Target: thioesterase domain-containing protein from Actinomycetes (possibly one domain of it): MTDPDFHRQWADFYEDVDDVAVSLGLQPVSADDDHVHLRMPLQPHIRQIAGMFSAASLFGLADVCATWLAMRHVPQGQFPLLVQSSTNLIANTSGGHAHAVATLVKAGRTLVVAQVRVTDDTDRVLAVVTNTMVPR

Starting binder, a nanobody numbered straight along the chain: EVQLQESGGGLVQAGGSLRLSCAASGRLSSVLYIGWFRQAPGKEREFVAEIDWSGGSTYYADSVKGRFTISRDNAKNTVYLQMNSLKPEDTAVYYCAALTNYGSYGHYWGQGTQVTVSS

Structure prediction before any mutation:
Amino acid sequence: MTDPDFHRQWADFYEDVDDVAVSLGLQPVSADDDHVHLRMPLQPHIRQIAGMFSAASLFGLADVCATWLAMRHVPQGQFPLLVQSSTNLIANTSGGHAHAVATLVKAGRTLVVAQVRVTDDTDRVLAVVTNTMVPR
Amino acid sequence: EVQLQESGGGLVQAGGSLRLSCAASGRLSSVLYIGWFRQAPGKEREFVAEIDWSGGSTYYADSVKGRFTISRDNAKNTVYLQMNSLKPEDTAVYYCAALTNYGSYGHYWGQGTQVTVSS
């Protein structure tokens, strides 16, 4: 069951904050303890020269998505710090949105590992990212 | 389940206008956005426009920005795509789709309506 407070938590977290998630135009879709779904509209400041998503923007979307999932699995007062990432950029798109869905590979005491599937609006895979995070 | 039905397609001369309708029914409480996509022969389906189901925000592909307007009639659960200044390049089958709490637009599609723009 999706968390009914996710959109409010997102808005509160980024209120009056300069953050890459705000700069990328990331939008919350849904979340629970097992997944976080964000999307990113294609806008001029995140395009590469050919008019598609920059690789940096796709990684940024996935990273923020994985971090929000991991935040649900670290002790209160701690933050999931990224220590390793593997990114495979598979395809791209010239319109619409990129969607990121993060799911858990492992939520342990010392490590949280998340995998993020990045797709376009039609569920075509654009990237797959695996992030290893350490509660601090 | 969400069900979507498009209407309003047809043949129109370049420079003309059409209004497409997308009637939504079923379990609408799960819908976050309604979007329009199009597919020309031999091409991949592409994003055109979307509207927040609550009616607040809209977003357009660059190729239609300024010419197309998406809107919603809350009382009728219907989303409209007003297409002005039509070009032959706009010729395609137009589909509406719903984005719900789970998944991308790919779960709920209408049957499509043909738009043909002649020069």
């Amino acid at each position: 069951m999706t968390d009914p407070d996710f959109h409010r938590q997102w808005a509160d977290f980024y209120e009056d904050v300069d953050d890459v998630a705000v700069s990328l135009g990331l939008q919350p879709v849904s979340a629970d303890d097992d997944h976080v779904h964000l999307r990113m509209p294609l806008q001029p400041h995140i395009r590469q020269i050919a008019g598609m998503f920059s690789a940096a923007s796709l990684f940024g979307l996935a990273d923020v998505c994985a971090t929000w999932l991991a935040m649900r699995h670290v002790p209160q007062g701690q933050f999931p710090l990224l220590v390793q990432s593997s990114t495979n950029l598979i395809a791209n798109t010239s319109g619409g949105h990129a969607h990121a869905v993060a799911t858990l590979v492992k939520a342990g005491r010392t490590l949280v590992v998340a995998q993020v599937r990045v797709t376009d609006d039609t569920d075509r895979v654009l990237a797959v990212v695996t992030n290893t995070m350490v509660p601090r | 389940e969400v069900q979507l039905q498009e209407s309003g397609g047809g043949l129109v001369q370049a420079g003309g206008s059409l209004r497409l309708s997308c009637a939504a029914s079923g379990r609408l409480s799960s819908v976050l956005y309604i979007g329009w996509f199009r597919q020309a022969p031999g091409k991949e389906r592409e994003f055109v426009a979307e509207i927040d189901w609550s009616g607040g925000s809209t977003y357009y592909a660059d190729s239609v920005k300024g010419r197309f307007t998406i809107s919603r009639d809350n009382a009728k659960n219907t989303v409209y795509l007003q297409m002005n200044s039509l070009k032959p390049e706009d010729t395609a089958v137009y589909y509406c789709a719903a984005l719900t709490n789970y998944g991308s637009y790919g779960h709920y599609w209408g049957q499509g309506t043909q738009v043909t723009v002649s020069s």

Nothing here was tested at the bench: the structures are computed, and so is every call on binding.

## Variant 1: Y33E/Y105R

Put simply, Y33E/Y105R was predicted to make this binder stick to the target far less tightly. The parent stayed as it was. Binder Tyr33, in CDR1, had packed on target Arg39 and hydrogen-bonded to it; binder Tyr105, in CDR3, had packed on target Asp121. With both replaced, the model found no placement it trusted. Each new charge was opposite to its target neighbor's, so attraction alone probably could not replace the lost aromatic rings. The pair did not show which loss mattered more.

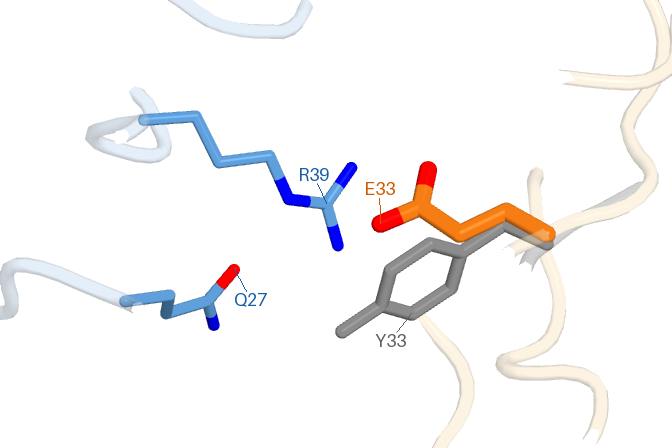
Close-up of Y33E laid onto the earlier pose, near target Gln27 and Arg39; the old side chain is gray, the new one orange and the target's residues blue. The close-ups each come from a single predicted structure, whose polar contacts are dashed; only those that persist from model to model count as bonds in the text.

## Variant 2: Y33L/Y102R

Judged against the parent, the Y33L/Y102R variant's predicted hold on the target was far looser, and neither substitution was kept. Tyr33 again gave up its packing and hydrogen bond with target Arg39, this time to a leucine that is greasy but has neither ring nor hydroxyl. Tyr102, in CDR3, had only brushed target Met1 and Thr2. No reliable pose came back. Losing the tyrosine at 33 probably hurt, but the arginine at 102 could have contributed.

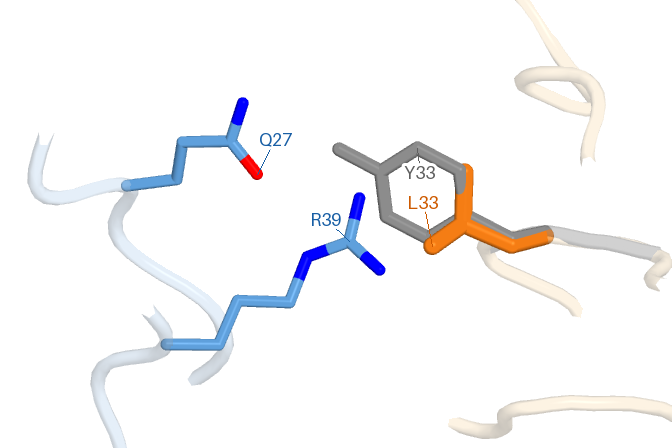
Close-up of Y33L laid onto the earlier pose, with target Gln27 and Arg39.

## Variant 3: G106P

Here's my read on G106P in this parent: probably a large loss in affinity, going by the prediction. The parent was left unchanged. Gly106 sits in CDR3 and had made only slight contact with target Asp121, so little direct contact was at stake. The model could not place the variant with confidence. Proline is much stiffer than glycine, and the loop possibly could not adapt to it; the contacts themselves don't settle the matter.

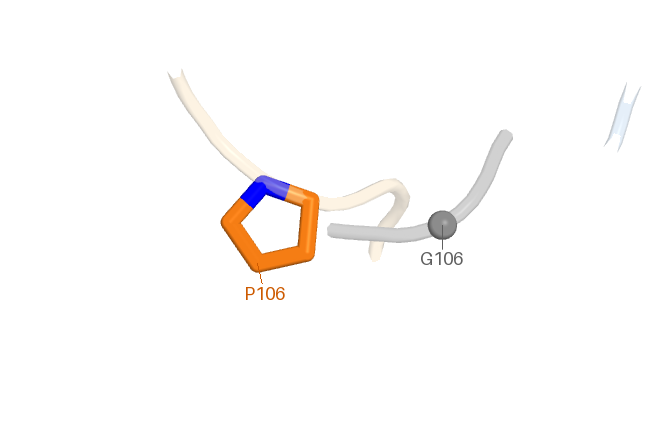
Close-up of G106P laid onto the earlier pose, with no target residue close enough to be drawn.

## Variant 4: L32Y

What L32Y produced, where the target is concerned, was much weaker predicted binding, so Leu32 stayed. This CDR1 leucine had packed on target Val29, one greasy side chain against another. With tyrosine there, no dependable pose emerged. The likely reason is size: tyrosine is bulkier than leucine, and it also brings a polar hydroxyl to a greasy contact.

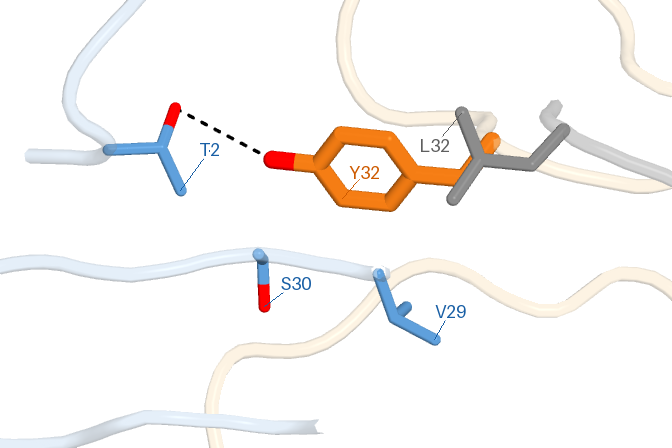
Close-up of L32Y, with target Thr2, Val29 and Ser30.

## Variant 5: Y33E

When Y33E went into the binder alone, predicted affinity for the target fell sharply. The parent kept Tyr33. The CDR1 tyrosine's packing and hydrogen bond with target Arg39 were again at stake, and again the model offered no trustworthy placement. This isolated the substitution: glutamate at 33 was enough to spoil the prediction without any change at 105. A negative charge facing an arginine looks attractive on paper, but it probably did not make up for the missing ring.

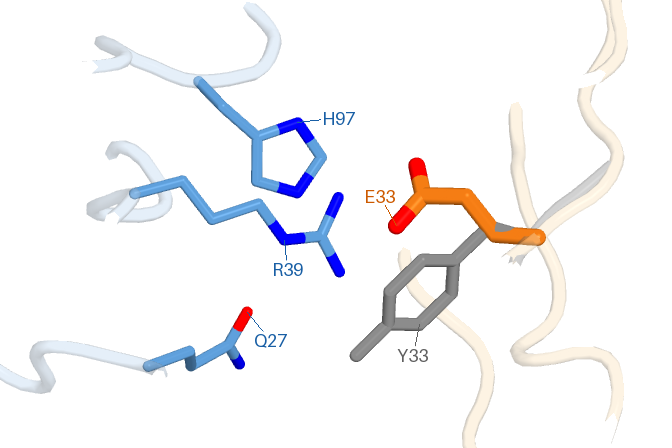
Close-up of Y33E laid onto the earlier pose, with target Gln27, Arg39 and His97.

## Variant 6: Y33E/S104K

Note re Y33E/S104K: predicted to weaken affinity for the target by a wide margin, and not carried forward. Tyr33 lost its contacts with target Arg39 as before. Ser104, in CDR3, had made only glancing contact with target Asp123. The lysine put a positive charge near that aspartate, yet the pose remained unreliable. Since Y33E was damaging by itself, this variant said little about lysine at 104, except that it did not rescue the binder.

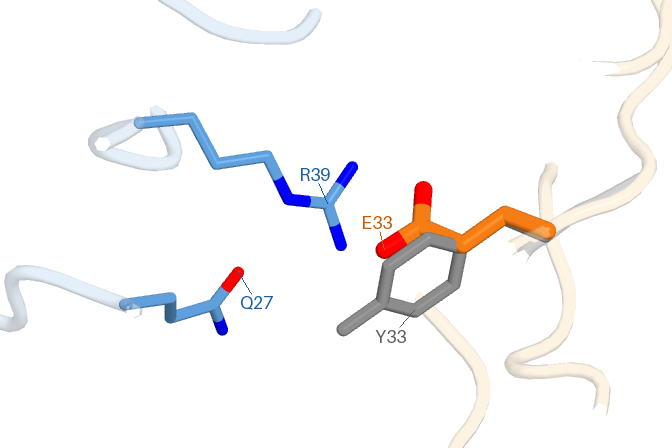
Close-up of Y33E, from the Y33E/S104K variant, laid onto the earlier pose with target Gln27 and Arg39.

## Variant 7: Y102K

Put simply, Y102K was predicted to make this binder stick to the target far less tightly. The parent kept Tyr102, a CDR3 residue that had lightly touched target Met1 and Thr2. With lysine, the model lost its confident placement. The added positive charge may have been unwelcome here, but contacts this slight don't account for so large a drop.

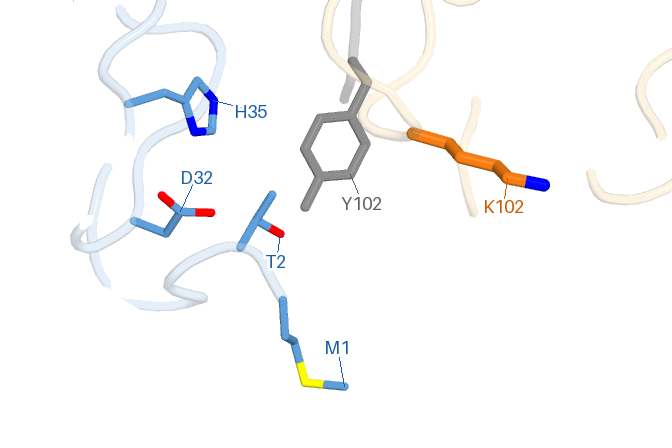
Close-up of Y102K laid onto the earlier pose, with target Met1, Thr2, Asp32 and His35.

## Variant 8: T100A

Judged against the parent, the T100A variant's predicted hold on the target was far looser, and Thr100 was retained. This CDR3 threonine had only grazed target Val29. Alanine removed a hydroxyl and a methyl group, a small trim, yet no firm pose came back. The contacts don't explain the size of this effect.

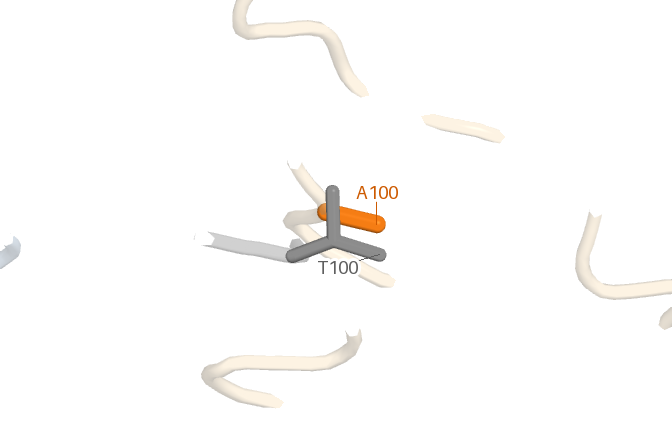
Close-up of T100A, with no target residue close enough to be drawn.

## Variant 9: L32F

Here's my read on L32F: probably a large loss in affinity, as predicted. Leu32 remained in the parent. Its CDR1 side chain had packed on target Val29, and phenylalanine gave no confident arrangement in its place. Unlike tyrosine, phenylalanine has no hydroxyl, so added polarity cannot be the whole story at 32. The bulk of an aromatic ring is the likelier problem.

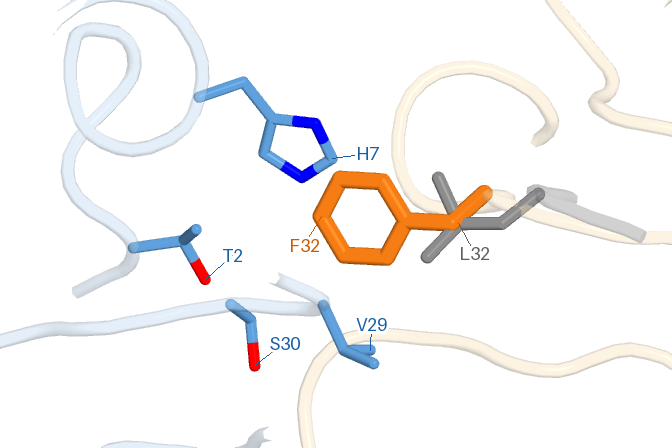
Close-up of L32F, with target Thr2, His7, Val29 and Ser30.

## Variant 10: Y59H

What Y59H produced, where the target is concerned, was much weaker predicted binding, and the parent did not change. Tyr59, in CDR2, had packed on target Pro41, Gly96 and His97, while its side chain hydrogen-bonded to the backbone of target Leu42 and Gly96. The model had no settled pose for the histidine version. Histidine is aromatic too, but smaller, and probably could not cover the same ground or reach the same partners.

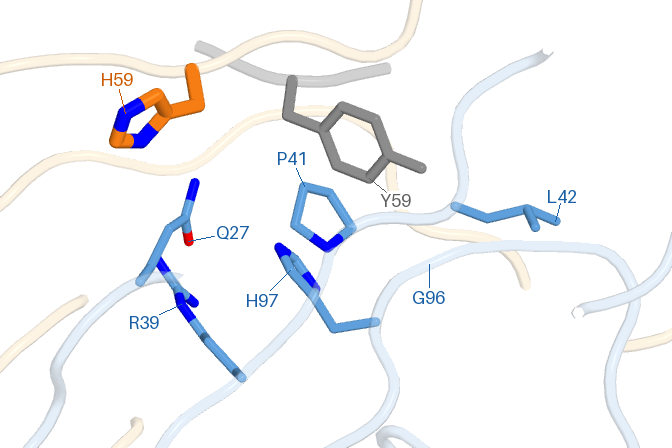
Close-up of Y59H, with target Gln27, Arg39, Pro41, Leu42, Gly96 and His97.

## Variant 11: L32F/S104R

When L32F/S104R went into the binder, predicted affinity for the target fell sharply, and both substitutions were dropped. Leu32 gave up its packing on target Val29, and Ser104 its faint contact with target Asp123. No pose could be relied on. L32F was harmful alone, probably through its bulk, so the arginine's own effect stayed hidden; its charge, opposite to that of Asp123, was not enough to restore the prediction.

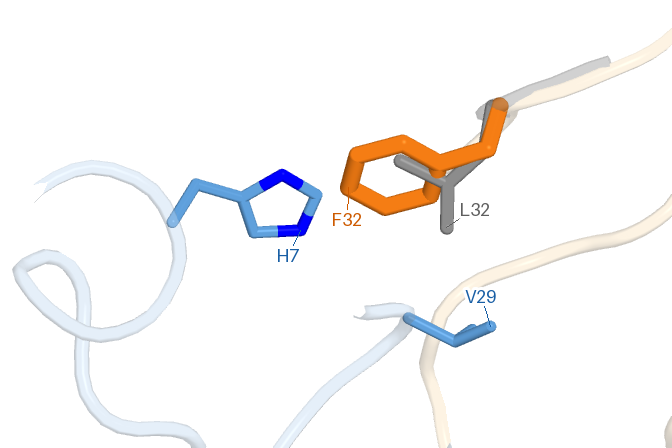
Close-up of L32F, from the L32F/S104R variant, laid onto the earlier pose with target His7 and Val29.

## Variant 12: Y102F

Note re Y102F: predicted to leave affinity for the target about as it was, so the parent stood. In CDR3, Tyr102 had lightly touched target Met1 and Thr2; Phe102 packed on Met1 instead. The only chemical difference is the hydroxyl, which was probably doing little at this position.

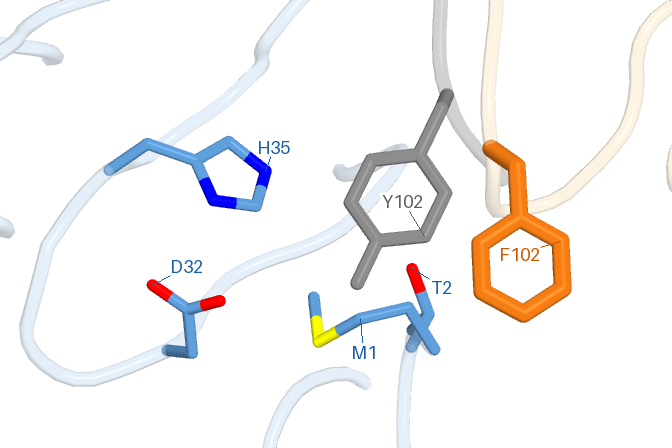
Close-up of Y102F, with target Met1, Thr2, Asp32 and His35.

## Variant 13: E50Y

Put simply, E50Y was predicted to make this binder stick to the target far less tightly. Glu50 stayed in the parent. From CDR2 it had formed a salt bridge with target Arg39 and a hydrogen bond to target His97. Tyrosine left the model without a convincing pose. It carries no negative charge to pair with the arginine, which is the probable reason for the loss.

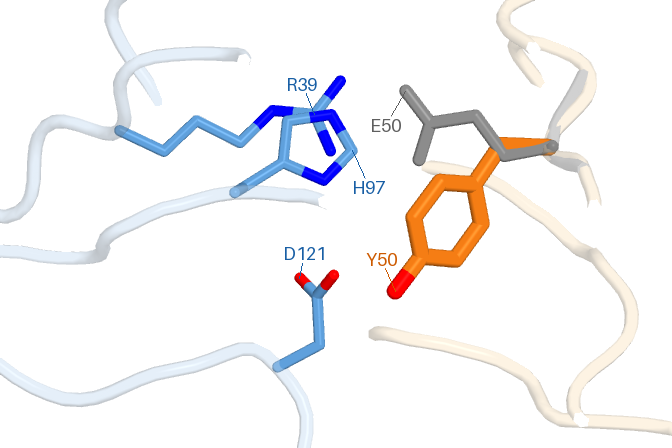
Close-up of E50Y laid onto the earlier pose, with target Arg39, His97 and Asp121.

## Variant 14: S104P

Judged against the parent, the S104P variant's predicted hold on the target was far firmer, and S104P was carried forward into a new parent. Ser104 had barely met target Asp123 from CDR3; Pro104 packed on target His35. Proline offers more nonpolar surface than serine and stiffens the chain, and either could have helped. One new contact seems too little to explain the whole gain.

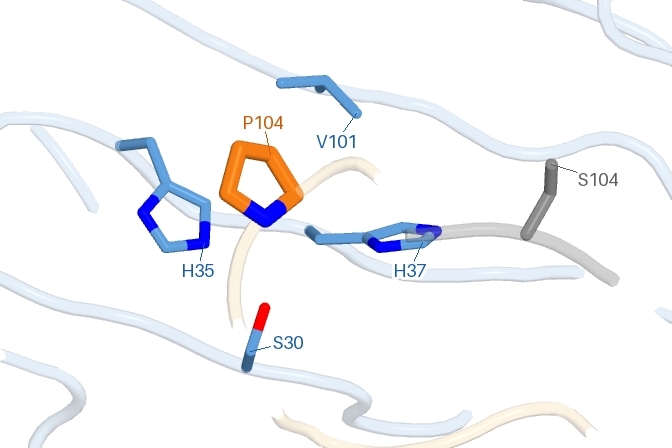
Close-up of S104P, the old binder laid onto the new pose, with target Ser30, His35, His37 and Val101.

## Variant 15: L99K

Here's my read on L99K, made in the S104P parent: probably a large loss in affinity, as predicted. The parent was not altered. Leu99, in CDR3, had packed on target Val29, Arg39 and His99. With lysine there, the confident pose was gone. A positive charge near Arg39 would be repelled, and it suits greasy Val29 poorly, which is a likely enough cause.

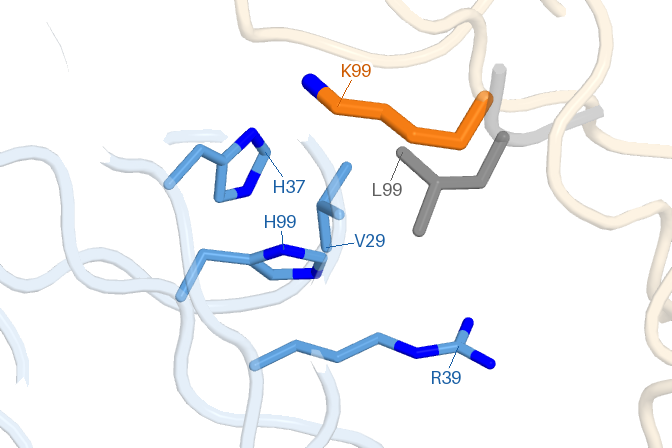
Close-up of L99K, with target Val29, His37, Arg39 and His99.

## Variant 16: Y102D/H107Y

What Y102D/H107Y produced, where the target is concerned, was tighter predicted binding, and both substitutions joined S104P in the parent. Both sit in CDR3. Residue 102 barely met target Thr2 before or after. At 107, histidine had packed on target His99 and Asp121; tyrosine kept that packing and added hydrogen bonds to target Arg39 and Asp121. Elsewhere, Tyr59 lost its packing on target Gly96. The new hydroxyl at 107 probably helped, but the two changes were never separated.

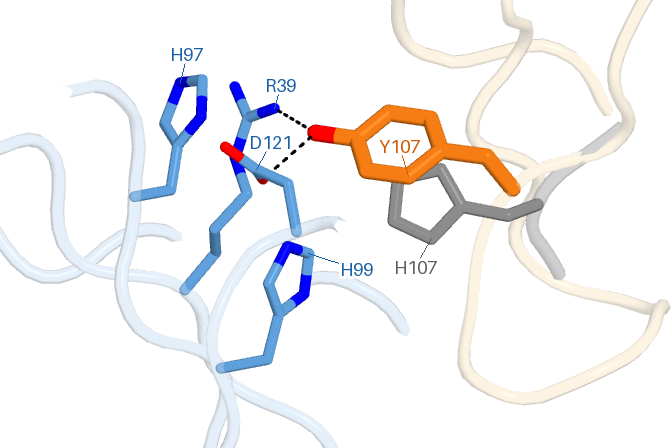
Close-up of H107Y, from the Y102D/H107Y variant, with target Arg39, His97, His99 and Asp121.

## Variant 17: G106P

When G106P went into this parent, predicted affinity for the target rose, and the substitution was carried forward. Gly106 had made no steady target contact; Pro106 packed on target His99 and Asp121. Tyr33 gained a hydrogen bond to target Gln27, and Tyr105 packed on target His37 and His99. In exchange, Arg45 lost packing on Thr122, Leu99 lost packing on His99, and the backbone of Asn101 lost its hydrogen bond to Thr2. The same substitution had failed in the starting binder, so the changes at 102, 104 and 107 probably made the loop more receptive, though which of them mattered is unknown.

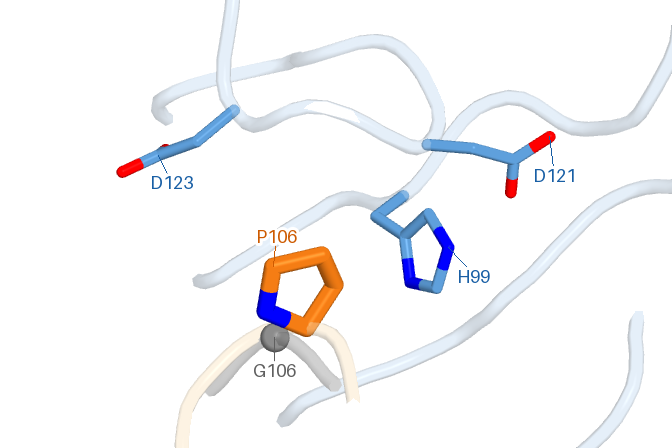
Close-up of G106P, with target His99, Asp121 and Asp123.

## Variant 18: N101S

Note re N101S: predicted to weaken affinity for the target, a plain loss but not a collapse, so Asn101 stayed. This CDR3 asparagine had lightly touched target Thr2, His7, Val29 and Ser30. The backbone of Ser101 hydrogen-bonded to Thr2, that of Gly103 did so to Ser30, and Pro104 packed on His35 and Val101. Against that, Tyr105 lost its packing on His37 and His99 and its hydrogen bond to Thr119. Those losses at Tyr105 probably outweighed the gains.

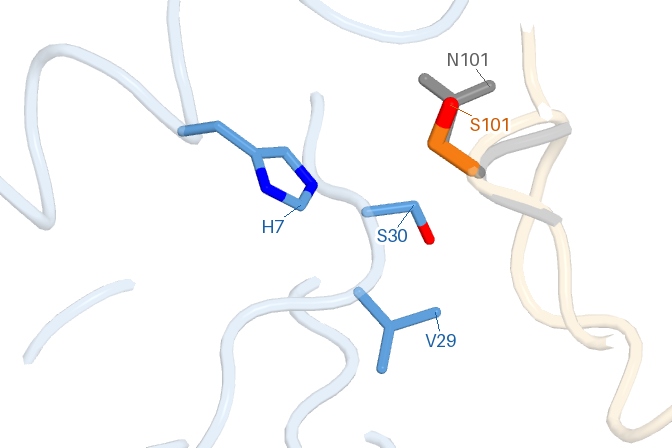
Close-up of N101S, with target His7, Val29 and Ser30.

## The best design

The best of the series was the parent carrying Y102D, S104P, G106P and H107Y, predicted to bind far more tightly than the starting nanobody.

Final binder: EVQLQESGGGLVQAGGSLRLSCAASGRLSSVLYIGWFRQAPGKEREFVAEIDWSGGSTYYADSVKGRFTISRDNAKNTVYLQMNSLKPEDTAVYYCAALTNDGPYPYYWGQGTQVTVSS

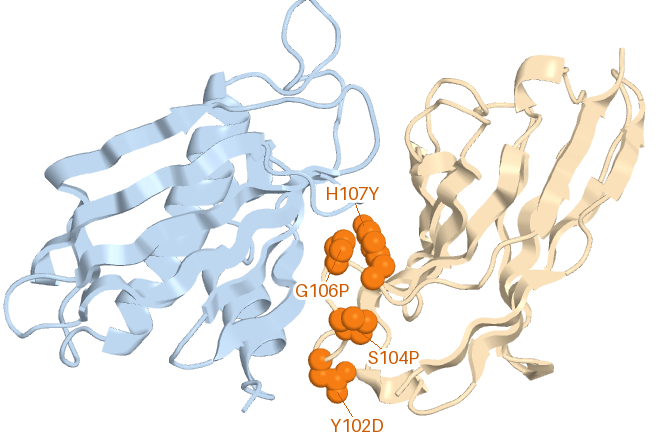
The whole final complex, target pale blue and binder pale orange, with the side chains that differ from the start shown as orange spheres.

## What this target wants from a binder

The predictions favor a tyrosine at 33, over glutamate or leucine, beside target Gln27 and Arg39, and a glutamate at 50 to pair with Arg39 and His97. They favor tyrosine at 59, reaching Pro41, His97 and the backbone of Leu42 and Gly96. Near Val29, leucine suits both 32 and 99: aromatic rings failed at 32, and lysine failed at 99.

In CDR3, the final model has Tyr105 packed among His37, His99, Val101, Thr119 and Asp123, with Pro106 and Tyr107 against His99 and Asp121. Proline at 104 was favored by itself; proline at 106 was favored only after the other loop changes. Tyrosine at 107 looks useful, with the caution that it arrived together with Y102D. Position 102 accepted phenylalanine but not lysine. Threonine at 100 and asparagine at 101 are best left alone, though their contacts only partly say why.

What to avoid, on these predictions, is trading a well-packed tyrosine or leucine for a charge, even one that seems to match a nearby target residue. Lysine or arginine at 104 and arginine at 105 remain open questions, since each was tried only alongside another change.